# Refining an antibody against a plasmid stabilization protein

Our target is a plasmid stabilization system protein from Eubacteriales.

Here is its sequence: MYQVDISPSANHILNMYTDFCVRDNGMECALRLLDSYDEKISFLEMQPKIGCSRLKYIPDKYRVLNFWPHLWFVFQIYEDSQVVKIEYIIDDRQNYGPFLR

And here is the antibody Fv we start from: VH: EVKLHQSGAELVNPGASVKISCKAPGYSSASDFMEWVKQRPGHGLEWIGEINLMSGSTNYNEKFKDKATFTADTSSNTAYMQLSSLTSDDSAVYYCAKDNLLYWGQGTTVTVSS VL: DIELTQSPSSMYASLGERVTITCKASQDVNDDFNWFQQKPGKSPKTLIYHADSLMDGVPSRFSGSGSGQDYSLIISSLEFEDMGIYYCLQNKDTPFTFGGGTKLELK

This is the structural model for those sequences.
């Protein structure tokens, strides 16, 4: 079972989209977003290696997981420490290619 | 474990259309995409494409973009594939699959009468 | 499209024998590679995902190995229930693609 860590930048993006949800669609939207987030975190704790290669501009060292419409975790697996690190959260409607390392 | 249930076998006339359903469980899985796969004897397996059950976004294998159309009903967690302008080449077993081809439905046999 | 070349296309093996099936991808698939079994008239059943991860409920005599472009499925000691057709697939990039299959028959 893996420990899942979220980077400060990814956590900031999560908070930003949660705020968008509240503003545009109300508190129930934010609760559903956070529920979906929690479900996919639980999945990463158990089975982070299932194939996830739909965003072709993502460097090969990363894996991706869709957790909300258009929102993806961009993560790496560190087997030695049993850690999954979520490095970024991205919106597939935007161009992130130049910024992902 | 993900259990996928597909609609039953179809016997159809050439030129007609058929719509196959695939119901996924309502609990979480590794991917929100439903995959569609065609299998014919002597032709192996071919990925037709996918639909994101959460967003409705589709991605078609270019070979099938004029043959298959995907839709989804997010409230029932059900994906649909419509096959149009059927010919004998469309006679096959069609599978839905989840989590990037990890879990497979039971298959739907489509037979196009000649 | 990423092509998968699976070999052999068919084979005979005895009970208790070690069986190896290989699959070569036309480009690096970064371990996004699964093996599945299909018995006549049945749907596919995944055995191995991510090159070497065993699915729950799959006997430990099944294992996967490889990286990059070269992958293998190994059955350490063949059992009667292992007869069927085995396929590799890559789920690195769409369109997802499949090997041609290996029909495994009892000798």
């Amino acid at each position: 079972m893996y420990q899942v860590d979220i980077s400060p930048s990814a956590n900031h993006i999560l908070n930003m989209y949660t705020d968008f949800c509240v503003r545009d669609n109300g508190m129930e939207c934010a609760l559903r977003l956070l529920d979906s987030y929690d479900e996919k975190i639980s999945f990463l704790e158990m089975q982070p290696k299932i194939g996830c290669s739909r965003l072709k501009y993502i460097p090969d060292k990363y894996r991706v997981l869709n957790f909300w419409p258009h929102l993806w975790f961009v993560f790496q697996i560190y087997e030695d420490s049993q850690v999954v690190k979520i490095e970024y959260i991205i919106d597939d409607r935007q161009n992130y290619g130049p910024f992902l390392r | 474990e993900v259990k996928l249930h597909q609609s039953g076998a179809e016997l159809v006339n050439p030129g007609a259309s058929v719509k196959i359903s695939c119901k996924a469980p309502g609990y979480s899985s590794a991917s929100d995409f439903m995959e569609w796969v065609k299998q014919r004897p002597g032709h192996g397996l071919e990925w037709i494409g996918e639909i994101n059950l959460m967003s409705g976004s589709t991605n078609y294998n270019e070979k099938f973009k004029d043959k298959a159309t995907f839709t989804a009903d997010t409230s029932s967690n059900t994906a649909y594939m419509q096959l149009s302008s059927l010919t004998s080449d469309d006679s096959a077993v069609y599978y839905c699959a989840k989590d990037n081809l990890l879990y497979w439905g039971q298959g739907t046999t489509v037979t196009v009468s000649s | 499209d990423i092509e998968l070349t699976q070999s052999p296309s068919s084979m005979y093996a005895s009970l208790g024998e070690r069986v190896t099936i290989t699959c070569k991808a036309s480009q690096d698939v970064n371990d996004d590679f699964n093996w599945f079994q299909q018995k006549p008239g049945k749907s596919p059943k995944t055995l191995i995902y991510h090159a070497d991860s065993l699915m729950d409920g799959v006997p430990s005599r099944f294992s996967g190995s490889g990286s990059g472009q070269d992958y293998s499925l190994i059955i350490s000691s063949l059992e009667f229930e292992d007869m069927g057709i085995y396929y590799c697939l890559q789920n690195k990039d769409t369109p997802f693609t499949f090997g041609g299959g290996t029909k495994l028959e009892l000798k």

The site spans a target helix carrying Glu39, Lys40 and Phe43, loop residues between Gln47 and Asp60, and a largely strand region from Arg63 to Trp72. Antibody residues are marked VH or VL and numbered sequentially along each chain; unmarked residues are the target's. Every structure and binding effect you will meet is computed, not measured.

## 1. VL Y49R

We begin in the framework, where VL Tyr49 rests against the target's Lys49 and Ile50. With arginine there, the predicted effect is positive, and this becomes the best design so far.

The arginine only grazes Gln47, and VH Leu102 leaves Ile50, but VL Lys92 gains a backbone hydrogen bond with Ser53. Perhaps the antibody settles better against this loop.

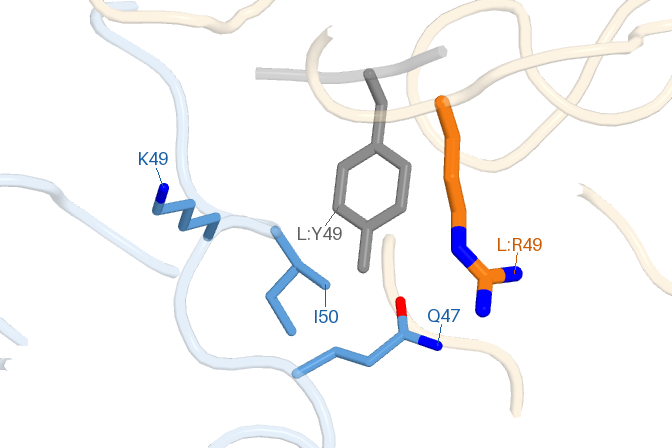
VL Y49R, old side chain gray and new one orange, with the target's Gln47, Lys49 and Ile50 in blue. These views use one predicted model apiece and draw its polar contacts as dashes; the discussion ignores those that don't recur across predictions.

## 2. VH D32N and VH S57R

VH Asp32 forms a salt bridge with Lys40, while VH Ser57 just brushes His70. Replacing both is predicted to be advantageous, so we keep the pair.

VH Asn32 hydrogen-bonds to Lys40 and to both the side chain and backbone of Asn66, plausibly because an amide can donate as well as accept. VH Arg57 forms a salt bridge with the target's Asp92. This candidate alone cannot tell us which replacement helps.

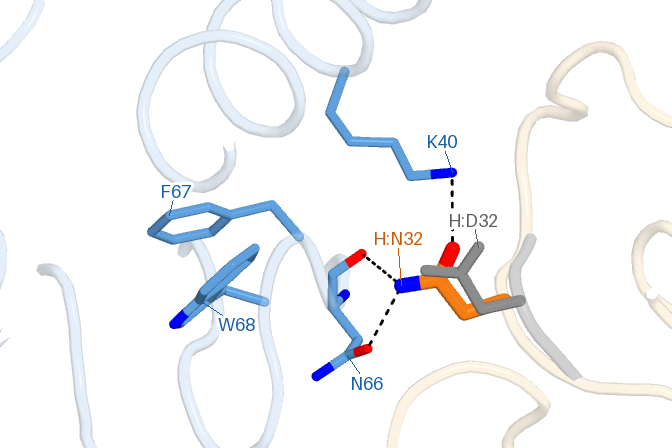
VH D32N with the target's Lys40, Asn66, Phe67 and Trp68.

## 3. VL N91Q

VL Asn91 makes only glancing contact with Cys52. Lengthening it to glutamine is predicted to be severely damaging. The glutamine does pack against Cys52, so the contacts offer no explanation, though space may be tight.

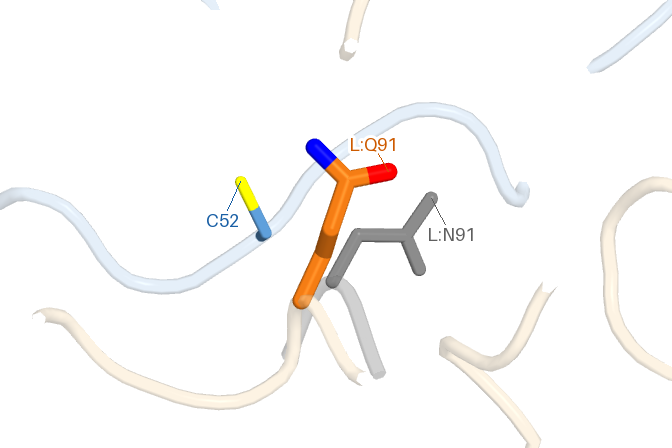
VL N91Q beside the target's Cys52.

## 4. VL T94H

VL Thr94 hydrogen-bonds to Lys56 through its backbone. Histidine is predicted to be tolerated, with no real gain, so threonine stays.

The ring lies against Cys52 and Arg54, while the Lys56 bond and the salt bridge from VL Lys92 to Asp60 disappear. Gains and losses may cancel.

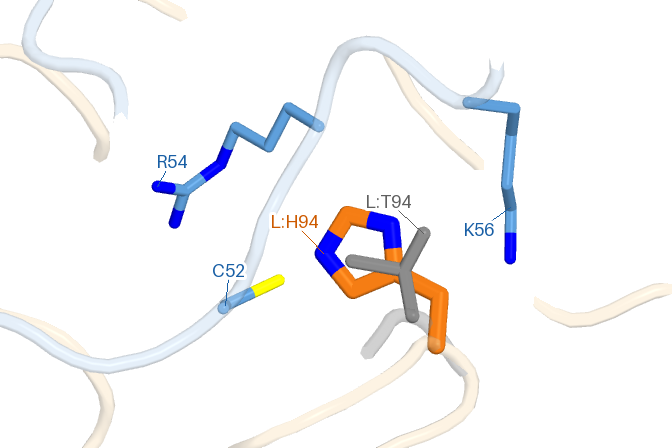
VL T94H with the target's Cys52, Arg54 and Lys56.

## 5. VH F33W

Now to VH Phe33, which packs against Arg54 and Trp72. For tryptophan, the predicted effect is strongly negative.

The larger ring keeps both partners, but backbone hydrogen bonds from VH Ala30 to Lys40 and from VL Lys92 to Ser53 are lost. Its bulk may disturb the fit.

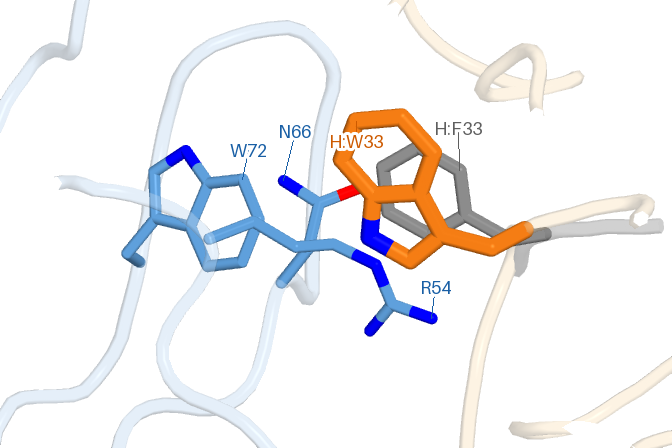
VH F33W with the target's Arg54, Asn66 and Trp72.

## 6. VL T94D

We return to VL Thr94 and its backbone bond to Lys56. Aspartate is predicted to be damaging.

It forms a salt bridge with Lys56, but VL Phe96 loses its packing on Cys52. Possibly the charge pair cannot repay that loss and the cost of shedding water.

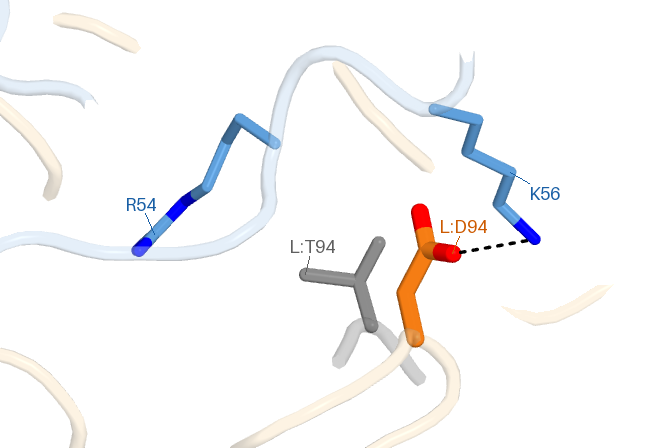
VL T94D with the target's Arg54 and Lys56.

## 7. VH R57S

VH Arg57 holds a salt bridge with the target's Asp92. Restoring serine is predicted to be advantageous, giving a new best design so far.

Serine again merely brushes His70, so the bridge apparently did not justify restraining a long, flexible side chain. We can now credit the gain in candidate 2 to VH D32N.

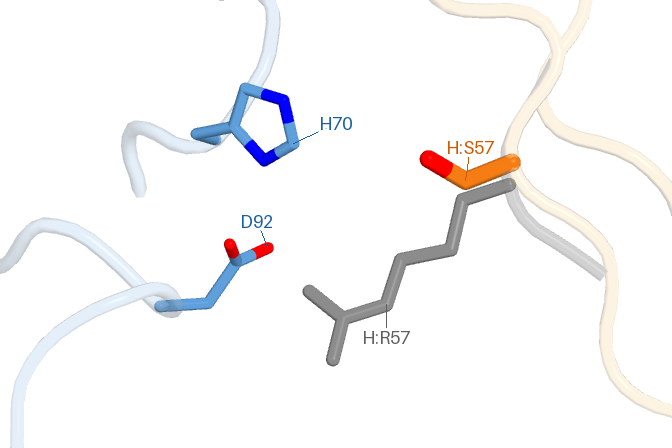
VH R57S with the target's His70 and Asp92.

## 8. VH N100T

In CDR-H3, VH Asn100 hydrogen-bonds to Arg54 and to the backbone of Ile50. The predicted effect of threonine is negative.

It keeps the Arg54 bond and packs on Cys52, but lets go of Ile50. A single hydroxyl probably cannot span both partners as the amide does.

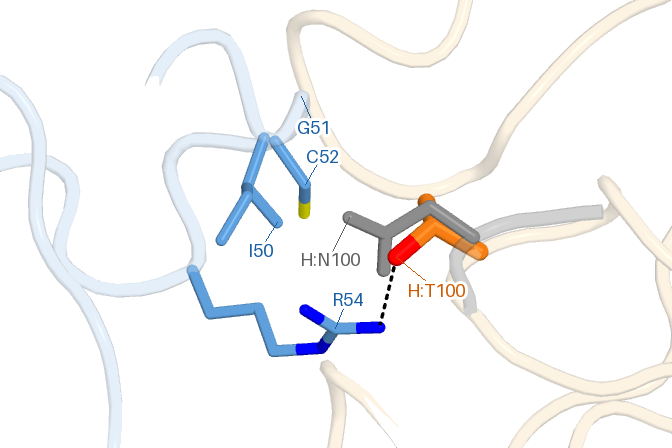
VH N100T with the target's Ile50, Gly51, Cys52 and Arg54.

## 9. VH F33W

VH Phe33 still lies against Arg54 and Trp72, and we try tryptophan with serine back at VH position 57. Again it is predicted to be severely damaging.

This time the contacts are unchanged, so the bonds lost earlier cannot be the whole explanation. The ring may simply be too large.

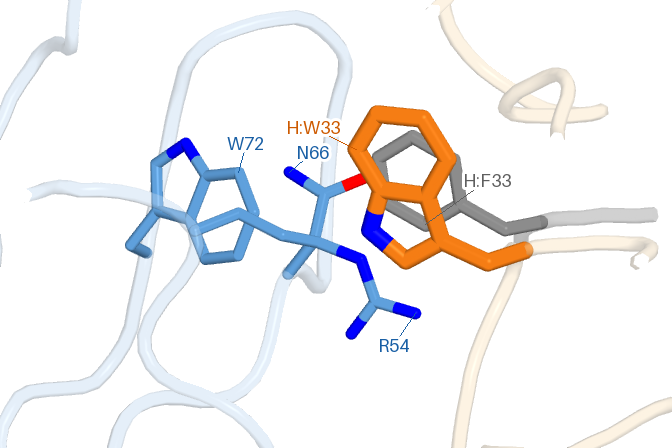
VH F33W alongside the target's Arg54, Asn66 and Trp72.

## 10. VL T94S

Next, VL Thr94, bonded through its backbone to Lys56, loses its methyl group. The predicted effect is negative.

Serine keeps the bond, leaving the result unexplained by contacts. Taking histidine and aspartate into account, this position may prefer some bulk without a negative charge.

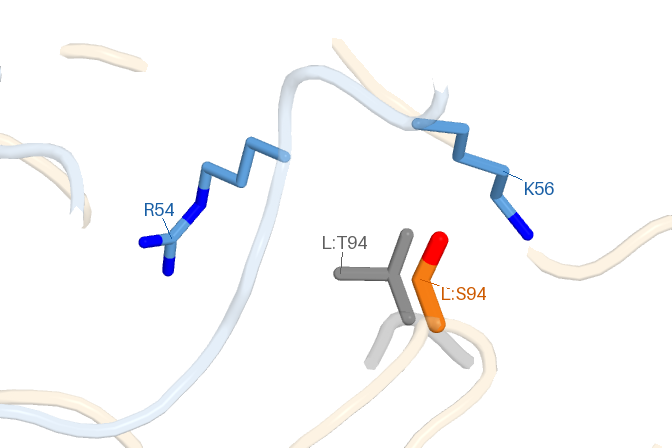
VL T94S with the target's Arg54 and Lys56.

## 11. VH S29Q and VH N100S

VH Ser29 makes a backbone hydrogen bond to Lys40, and VH Asn100 links Ile50 and Arg54. Together, these replacements are predicted to be damaging.

VH Gln29 preserves its bond, while VH Ser100 holds only Arg54. The resemblance to threonine makes the lost Ile50 bond a suspect, although neither replacement is tested alone.

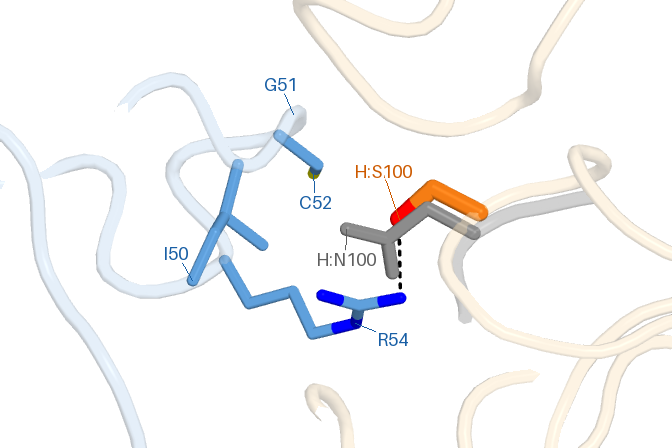
VH N100S with the target's Ile50, Gly51, Cys52 and Arg54.

## 12. VH N52S

VH Asn52, in CDR-H2, hydrogen-bonds to Asn66. With serine, the predicted effect is strongly negative.

Serine finds no lasting partner, presumably being too short. VH Met54 picks up packing on Phe67, which apparently cannot compensate.

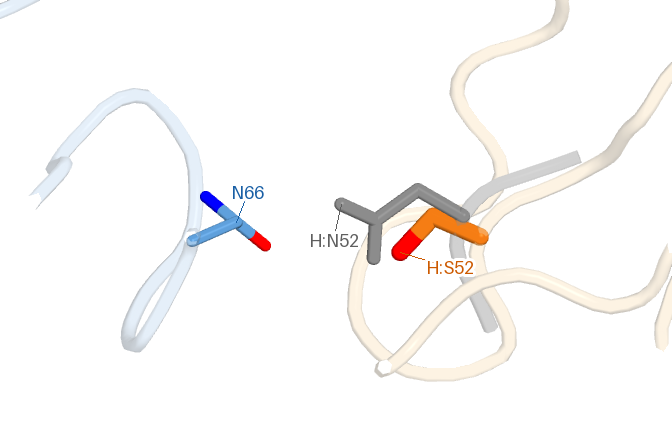
VH N52S beside the target's Asn66.

## 13. VH S55Q and VL R49Y

VH Ser55 rests on Pro69, and VL Arg49 grazes Gln47. This pair of replacements is predicted to be damaging.

VH Gln55 adds a hydrogen bond to the backbone of His70, and VL Tyr49 regains Lys49 and Ile50. Despite further gains elsewhere, CDR-L3 loses contacts with Cys52, Ser53 and Lys56. Candidate 1 suggests the tyrosine contributes, but we cannot separate the two.

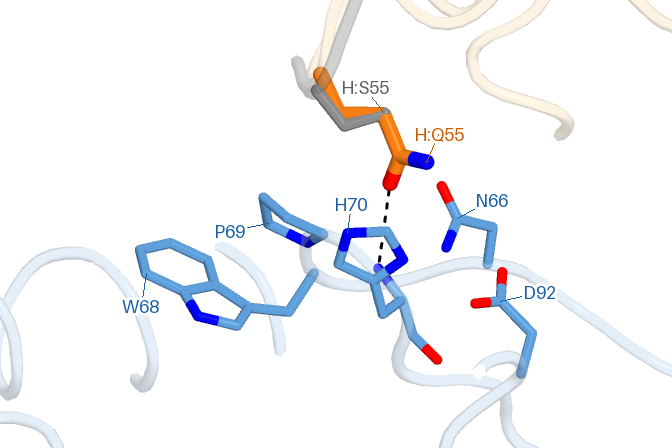
VH S55Q with the target's Asn66, Trp68, Pro69, His70 and Asp92.

## 14. VL K92V and VL T94D

VL Lys92 has a backbone bond with Ser53 and a salt bridge with Asp60; VL Thr94 has its backbone bond to Lys56. Changing both, we get a strongly negative predicted effect.

VL Val92 and VL Asp94 scarcely reach the target, and VL Phe96 leaves Cys52. Aspartate alone cost less in an earlier background, so removing the lysine probably adds to the damage.

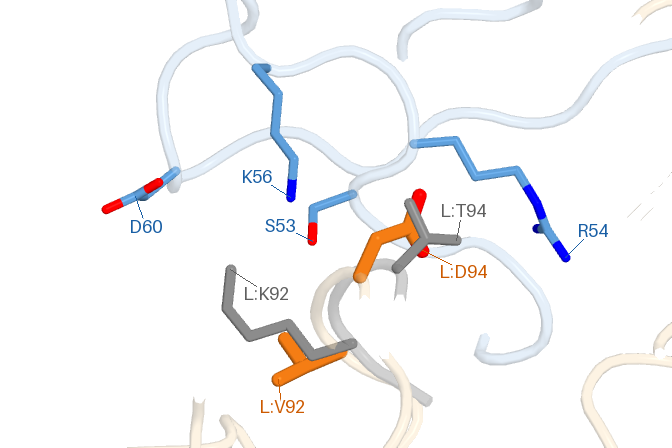
VL K92V and VL T94D with the target's Ser53, Arg54, Lys56 and Asp60.

## 15. VH S29Y

VH Ser29 binds Lys40 through its backbone. Tyrosine is predicted to be tolerated but no better, so we keep serine. The bond survives, likely because it needs no particular side chain.

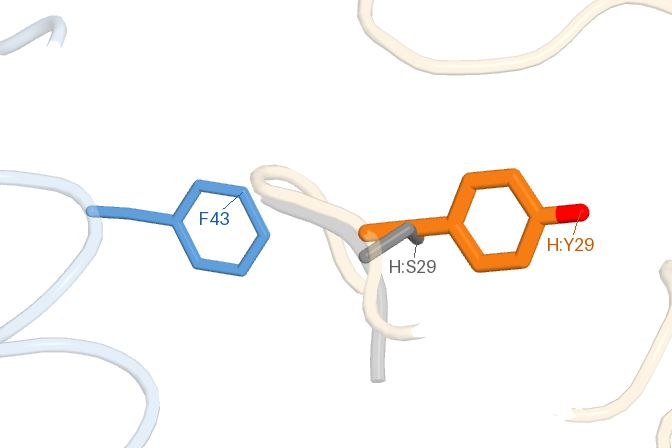
VH S29Y beside the target's Phe43.

## 16. VH S57T

VH Ser57 lightly touches His70. For threonine, the predicted effect is neutral, and serine stays. The contact remains just as faint, suggesting that either small hydroxyl side chain suits this edge.

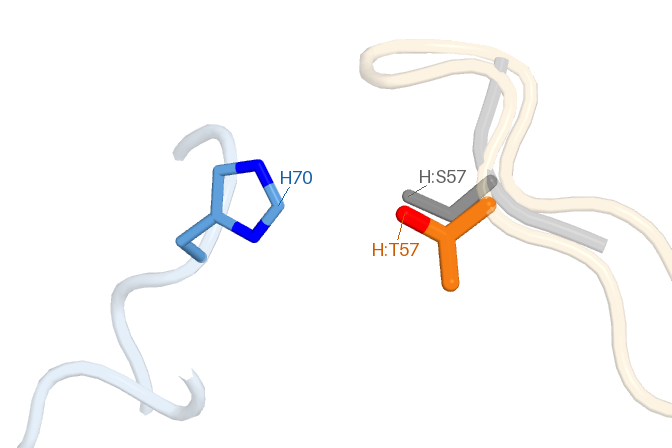
VH S57T beside the target's His70.

## 17. VH N32V

VH Asn32 hydrogen-bonds to Lys40 and Asn66. Valine is predicted to be severely damaging.

It packs on Asn66 but has no polar side-chain atoms to make those bonds. With aspartate also trailing asparagine, this position seems to need both a donor and an acceptor.

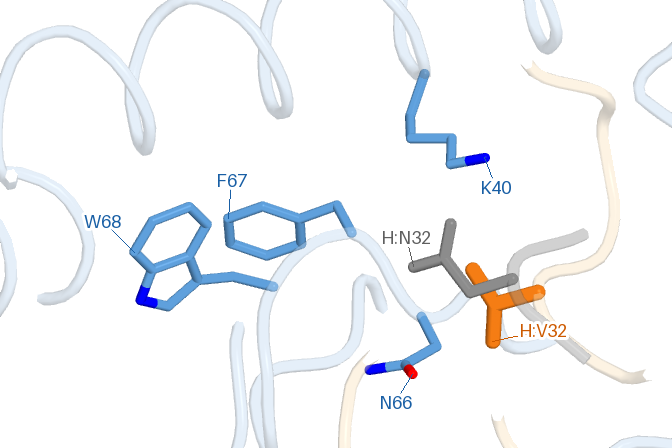
VH N32V with the target's Lys40, Asn66, Phe67 and Trp68.

## What this target wants

The overall best is candidate 7, carrying VH D32N and VL Y49R. It is predicted to bind far better than the start, with a confidently modelled interface.

Here is its sequence: VH: EVKLHQSGAELVNPGASVKISCKAPGYSSASNFMEWVKQRPGHGLEWIGEINLMSGSTNYNEKFKDKATFTADTSSNTAYMQLSSLTSDDSAVYYCAKDNLLYWGQGTTVTVSS VL: DIELTQSPSSMYASLGERVTITCKASQDVNDDFNWFQQKPGKSPKTLIRHADSLMDGVPSRFSGSGSGQDYSLIISSLEFEDMGIYYCLQNKDTPFTFGGGTKLELK

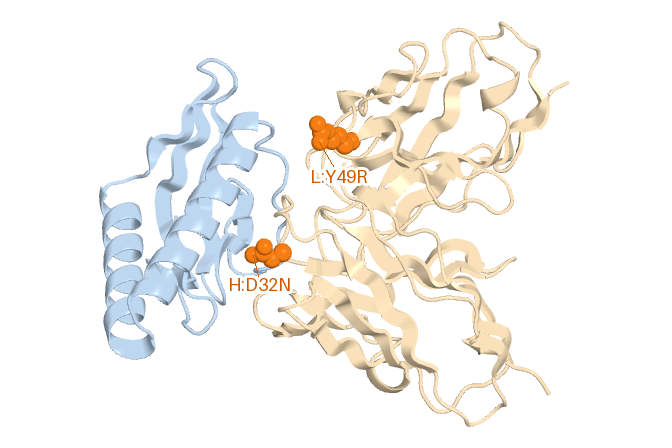
The final complex, target pale blue and antibody pale orange, with side chains that differ from the start as orange spheres.

The predictions favor asparagine at three places: VH 32 for Lys40 and Asn66, VH 52 for Asn66, and VH 100 for Arg54 and the Ile50 backbone. They favor phenylalanine at VH 33, against Arg54 and Trp72. In the model, VH Glu35 and VH Glu50 also pair with Arg54, and VL Asp32 with Arg63, though none is varied here.

On VL, the predictions favor arginine over tyrosine at 49, asparagine at 91, threonine or histidine at 94, and probably lysine at 92, facing the target loop around Cys52 and Ser53. VH 29 accepts serine or tyrosine, and VH 57 serine or threonine.

They argue against enlarging VH Phe33 or VL Asn91, and against trading the three VH amides for shorter or nonpolar side chains. Finally, be wary of adding salt bridges for their own sake: those from VH Arg57 and VL Asp94 both come with weaker predicted binding.